The target is the bacterial ribonuclease VapC: MIVIDSSAVVAILEREDDSALYARVIQDADDLTMSAVNAHECAVVLRRRRGPEGERILWLFLTDNGVQILPFDEEQARRASEAFGKYGKGIDAKARLNLADCAAYALAKSLSAPLLFKGDDFIHTDIEVAAR

The starting design is a 67-residue minibinder: DERRDRRALFDMFLRLRVRVYADENGLDPDDFSKSEAYAIAKQPSEFFAPYRDVFAEALEEFEREER

Here is the predicted structure of the unmutated complex.
């Protein structure tokens, strides 16, 4: 089981650096999960970059890969708030997690699952990184 | 390795192109043969146009392996 941050999905769909690596990690994983907050973030990013078609393709992409979108309920909101207090933008100079990053963190911690992401923010937290 | 990563990305986009095609035409994305998937991947697509150069060589390479 892995949790997917928006950064990995956007990297694949926008063919950013390391997109092929993220695709292989997703292909090899037994179970794929994503916070509803991060799914919404992806849809907004693709709509902004590619128009309504980009948003539509984002939802088809998640379905095609069997990504389980999990709710962002009160328990998740409290975990995300705690994460922000530790690693949030304006609180921790290195991690600088934004609202959506904290949602990905909260889900990964609640499932005791590694996180798949692109970039340097999560490496300054205690999150387990998805195997490569 | 690098080739496994390239194959994974290619397979993912091939399935996605088939799913987009199926959605547009009211079809079941699981009803397509590999040959039909490759035929779909060769069609023009505005969304997939940025990937055309990446797919041209990969498509030829991986289709040949399926024969």
């Amino acid at each position: 089981m892995i949790v997917i941050d928006s950064s990995a999905v956007v990297a694949i769909l926008e063919r950013e650096d390391d997109s092929a690596l993220y695709a292989r990690v997703i292909q090899d994983a037994d179970d794929l999960t994503m916070s509803a907050v991060n799914a919404h973030e992806c849809a907004v990013v693709l709509r902004r970059r590619r128009g309504p078609e980009g948003e539509r393709i984002l939802w088809l992409f998640l379905t095609d890969n069997g990504v389980q979108i999990l709710p962002f309920d009160e328990e998740q909101a409290r975990r995300a708030s705690e994460a922000f207090g530790k690693y949030g933008k304006g609180i921790d100079a290195k991690a600088r997690l934004n609202l959506a990053d904290c949602a990905a963190y909260a889900l990964a911690k609640s499932l005791s699952a590694p996180l798949l992401f692109k970039g340097d923010d999560f490496i300054h937290t205690d999150i387990e990184v998805a195997a490569r | 390795d690098e080739r496994r990563d390239r194959r994974a990305l290619f397979d993912m986009f091939l399935r996605l192109r088939v799913r987009v095609y199926a959605d547009e035409n009211g079809l079941d994305p699981d009803d397509f043969s590999k040959s039909e998937a490759y035929a779909i991947a060769k069609q023009p697509s505005e969304f997939f146009a940025p990937y055309r150069d990446v797919f041209a060589e990969a498509l030829e390479e991986f289709e040949r392996e399926e024969r």

The site on VapC is mostly helical, with hydrophobic I12, L13, A23, I26, I57, L60 and F61 among charged residues such as R15, R24, R50, E53, R56 and D64. The binder meets it with helices 1 and 3.

All structures and binding outcomes here are computed estimates, and none has been measured. Each design mutates the baseline, the best binder so far. Mutated residues are always the binder's, and their contact partners are VapC's.

## Design 1

Binder R15 pairs with VapC D64, P50 touches VapC R50, and Y51 hydrogen-bonds to the L13 backbone. True or false: R15→D, P50→Q and Y51→I would favor binding.

Prediction: False; binding is about unchanged. D15 faces a like charge and I51 loses the backbone bond, while Q50 hydrogen-bonds to VapC R50, possibly compensating. The starting design remains the baseline.

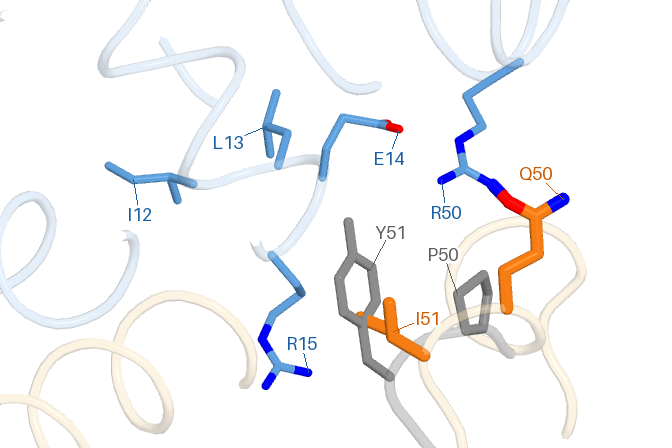
Y51→I and P50→Q, with old side chains gray, new ones orange, and VapC residues including L13, R15 and R50 blue. Dashes in these pictures mark polar contacts in a single prediction; the discussion ignores those that don't recur across predictions.

## Design 2

L9 lies against VapC S19, A20 and A23, F13 against I12 and L13, and E24 near E53. If I introduce L9→E, F13→Y and E24→D, does binding go down?

Prediction: Yes, it drops. E9 and Y13 gain hydrogen bonds and D24 pairs with R56, but these may not repay the cost of burying polar groups.

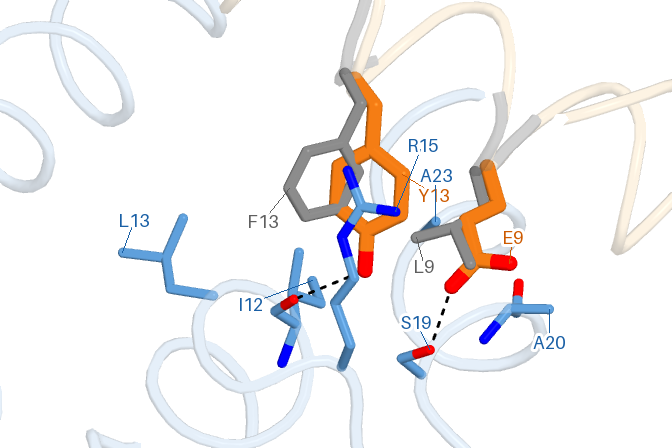
L9→E and F13→Y beside VapC I12, S19 and A20.

## Design 3

In helix 3, P50 touches VapC R50, and Y51 contacts VapC L13 and R15. Do P50→R and Y51→H compromise binding?

Prediction: They don't; they strengthen it, and both enter the baseline. The smaller H51 keeps the hydrogen bond to the L13 backbone, while binder R50 rests against VapC R50 despite their like charges. The contacts don't clearly explain the gain.

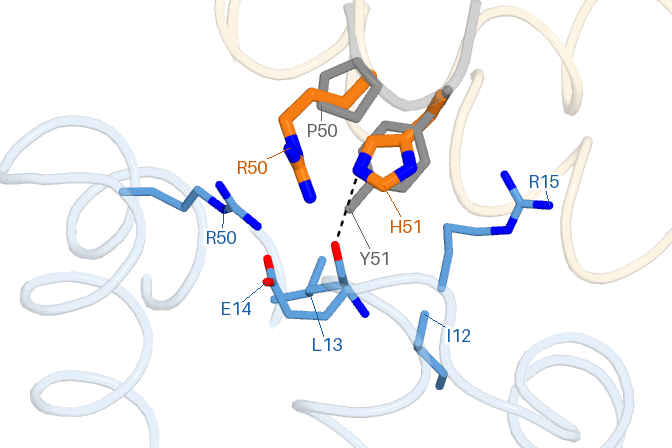
Y51→H and P50→R beside VapC L13, R15 and R50.

## Design 4

L16 nestles against VapC L60 and F61, and F47 against VapC R50 and I57. True or false: L16→E and F47→Y would favor binding.

Prediction: False; they strongly disfavor it. No reliable binding arrangement emerges, plausibly because glutamate brings a charge into a hydrophobic patch.

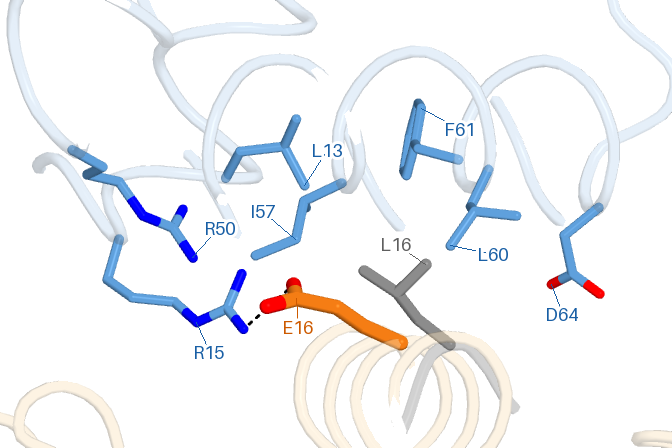
L16→E with VapC I57, L60 and F61.

## Design 5

L9 touches VapC R15, A20 and A23, L16 touches L60 and F61, and loop residue E46 lies near E53. If I introduce L9→V, L16→G and E46→A, does binding go down?

Prediction: Yes, sharply, and the binder's placement becomes uncertain. Shrinking both leucines probably removes hydrophobic contact, and glycine may loosen helix 1.

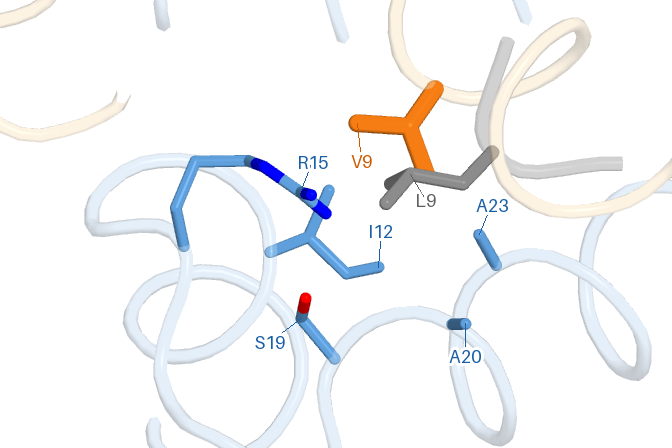
L9→V with VapC R15, A20 and A23.

## Design 6

L16 meets VapC L60 and F61, while F47 meets VapC R50 and I57. Do L16→V and F47→W compromise binding?

Prediction: Yes, severely. V16 keeps only F61, and W47 contacts L13 and I57. Both remain hydrophobic, which suggests that size and shape matter too.

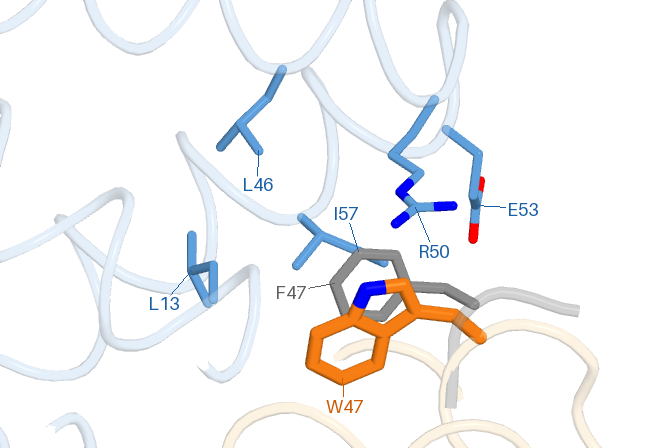
F47→W beside VapC L13, R50 and I57.

## Design 7

E24 pairs with VapC R56 but lies near E53; S35, in helix 2, has no lasting contact. True or false: E24→D and S35→D would favor binding.

Prediction: False; binding is essentially unaffected, and the baseline stands. The shorter D24 keeps R56 and avoids E53, apparently to little effect, while D35 stays off the interface.

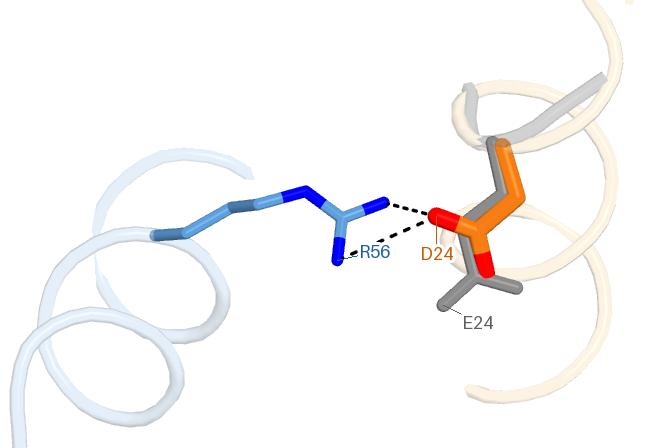
E24→D beside VapC R56.

## Design 8

R6 only grazes VapC A20, while A8 sits against A23 and R24. If I introduce R6→A and A8→D, does binding go down?

Prediction: Yes, steeply. D8 makes a backbone hydrogen bond with Q27, but binder D5 loses its packing against A20, L21 and R24. Aspartate is probably too large or polar for this spot.

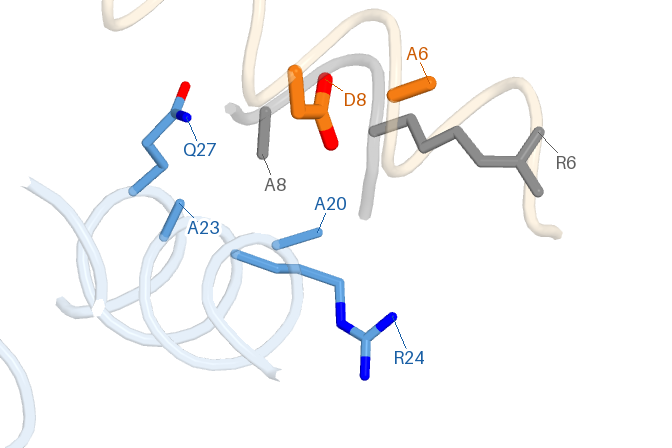
A8→D and R6→A beside VapC A20, A23, R24 and Q27.

## Design 9

F10 in helix 1 and S45 in a loop lack lasting contacts, while E24 lies by VapC E53 and R56. Do F10→A, E24→D and S45→D compromise binding?

Prediction: They don't; they improve it, and all three join the baseline. D24 keeps the R56 salt bridge, and D45 replaces binder E46 near E53. Since E24→D brings no gain in design 7, the other mutations may contribute, though the contacts don't show how.

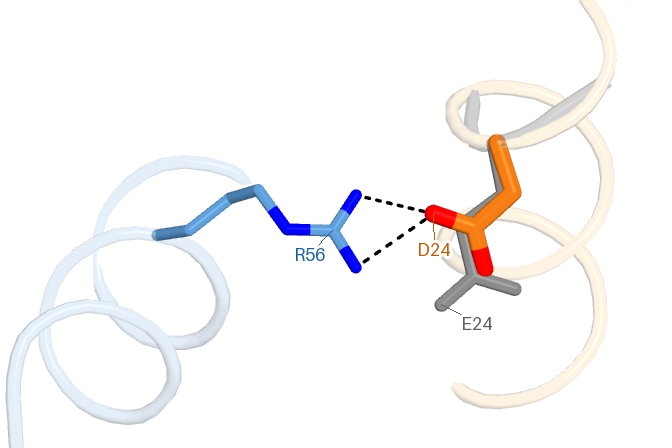
E24→D beside VapC R56.

## Design 10

M12 sits among VapC I12, A23, I26 and F61, binder R50 pairs with E14, and V54 touches VapC R15. True or false: M12→E, R50→F and V54→P would favor binding.

Prediction: False; binding is far weaker, with no dependable complex. A buried charge, a lost salt bridge and a proline in helix 3 could each be responsible.

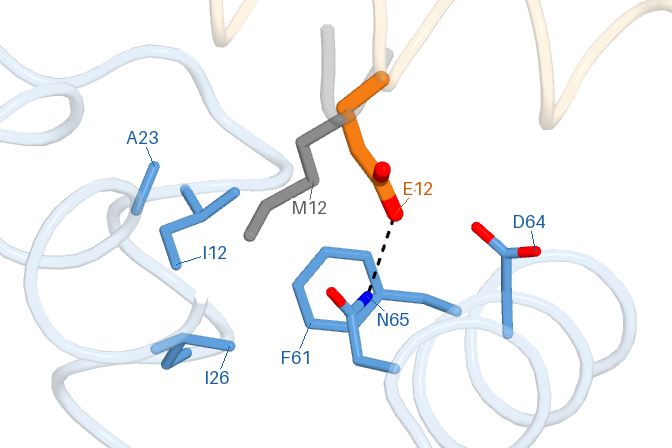
M12→E with VapC I12, A23, I26 and F61.

## Design 11

D24 pairs with VapC R56, H51 hydrogen-bonds to VapC R15, and K34 has no regular partner. If I introduce D24→E, K34→L and H51→F, does binding go down?

Prediction: No, it holds about steady, and the baseline stays. E24 retains R56, and L34 remains off the interface. F51 lies against VapC L13 and R15, perhaps offsetting the lost hydrogen bond.

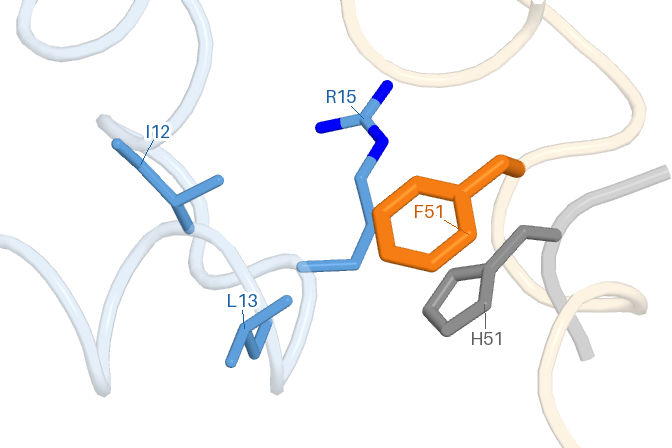
H51→F beside VapC I12, L13 and R15.

## Design 12

M12 reaches VapC I12, A23, I26 and F61, while E66 in helix 3 has no lasting contact. Do M12→L and E66→R compromise binding?

Prediction: Yes, binding weakens. L12 loses I26, suggesting that branched leucine cannot match the reach of flexible methionine.

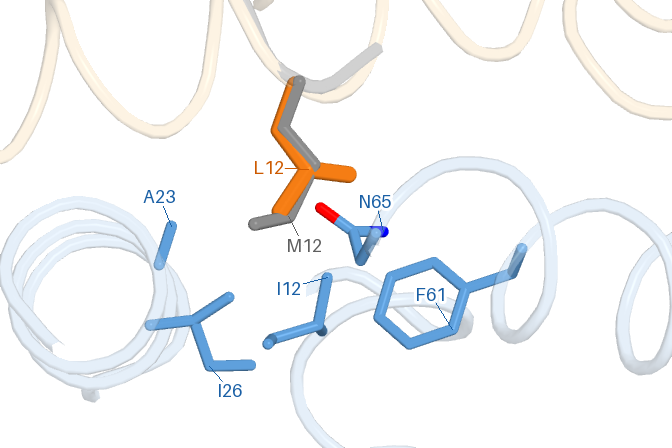
M12→L beside VapC I12, A23, I26 and F61.

## Design 13

R6 brushes VapC A20, F47 contacts VapC R50 and I57, and binder R50 pairs with E14. True or false: R6→K, F47→V and R50→Y would favor binding.

Prediction: False; they weaken it greatly. V47 touches E53 and I57, and Y50 hydrogen-bonds to the L13 backbone. Losing the ring at 47, the E14 salt bridge or both probably outweighs these contacts.

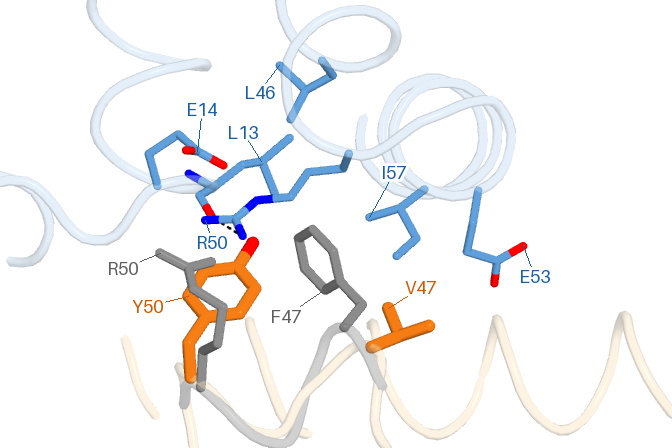
R50→Y and F47→V beside VapC L13, E14, R50 and I57.

## Design 14

L16 covers VapC I57, L60 and F61, R19 pairs with D64, and V54 touches VapC R15. If I introduce L16→A, R19→I and V54→A, does binding go down?

Prediction: Yes, it falls a long way. A16 loses steady contact, I19 touches L60 and D64 without a salt bridge, and A54 hardly reaches its partner. The hydrophobic and electrostatic losses likely add up.

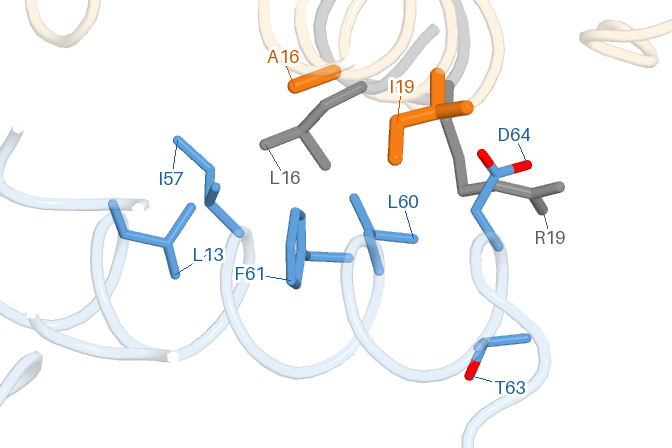
R19→I and L16→A beside VapC I57, L60, F61 and D64.

## Design 15

V20 skims VapC E53, R56, I57 and L60, while F47 rests against VapC R50 and I57. Do V20→M and F47→V compromise binding?

Prediction: Yes, binding is compromised. M20 gains contact with I57, but V47 has only a backbone hydrogen bond with VapC R50. As in design 13, the missing ring is a plausible cause.

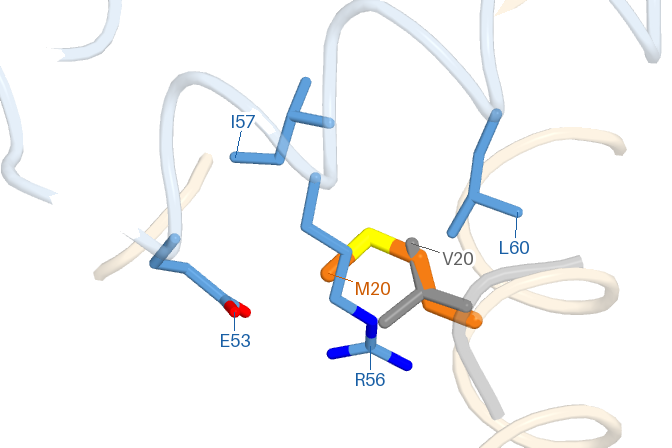
V20→M beside VapC R56, I57 and L60.

## Design 16

R19 forms a salt bridge with VapC D64, and D24 with R56. True or false: R19→D and D24→T would favor binding.

Prediction: False; they heavily disfavor it. T24 hydrogen-bonds to R56, D19 faces the negative D64, and binder R15 loses D64 and N65. Disrupted charge pairing is the likely reason.

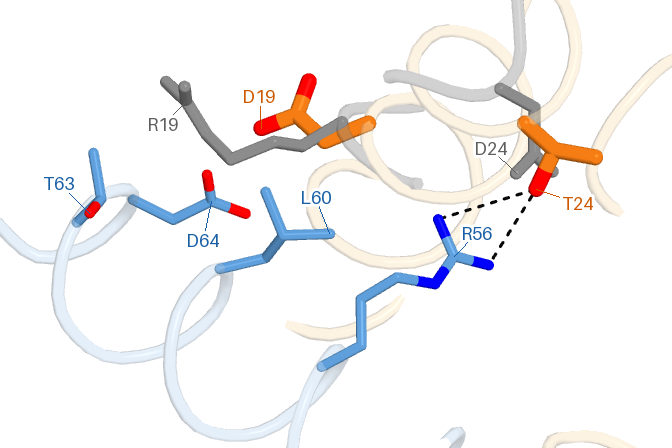
R19→D and D24→T beside VapC R56 and D64.

## Design 17

R6 lightly touches VapC A20, and A8 fits against A23, R24 and Q27. If I introduce R6→I and A8→D, does binding go down?

Prediction: Yes, markedly. I6 still only grazes A20, while D8 loses A23 and lies near the negative D28. Design 8 shares A8→D, making it the likelier cause, though it is never tested alone.

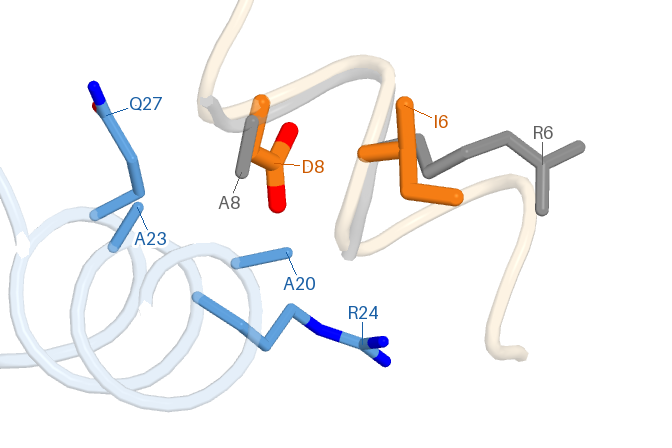
A8→D and R6→I beside VapC A20, A23, R24 and Q27.

## What VapC wants from a binder

Design 9 is the best overall and is predicted to bind far better than the start. It carries F10→A, E24→D, S45→D, P50→R and Y51→H.

Final sequence: DERRDRRALADMFLRLRVRVYADDNGLDPDDFSKSEAYAIAKQPDEFFARHRDVFAEALEEFEREER

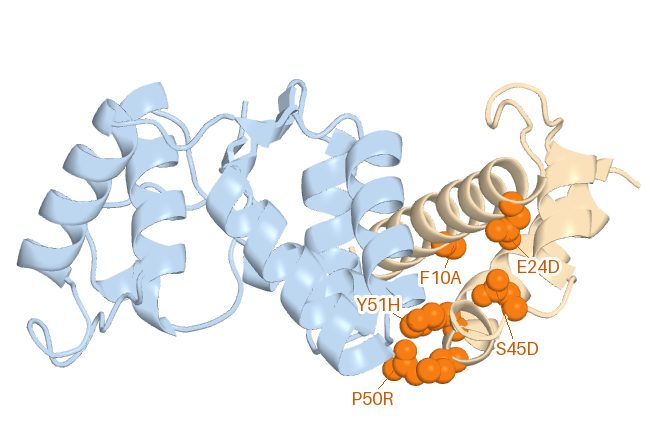
The final complex, with VapC pale blue, the binder pale orange, and side chains that differ from the start as orange spheres.

The predictions favor a closely fitted hydrophobic face on binder helix 1: small alanine at 8, leucine at 9 and 16, long, flexible methionine at 12, and phenylalanine at 13. Helix 3 extends this face with phenylalanine at 47, against VapC R50 and I57.

Around that core, they favor complementary charges, with binder R19 facing VapC D64 and either acidic residue at 24 facing R56. Binder R50 and H51 are favored as a pair near VapC E14 and R15, although position 51 appears tolerant.

Because mutations come in groups, these preferences are inferences. The predictions argue against acidic residues on the hydrophobic face, shrinking positions 16 or 47, removing the positive charge at 19, and placing glycine or proline at helical positions 16 and 54, respectively.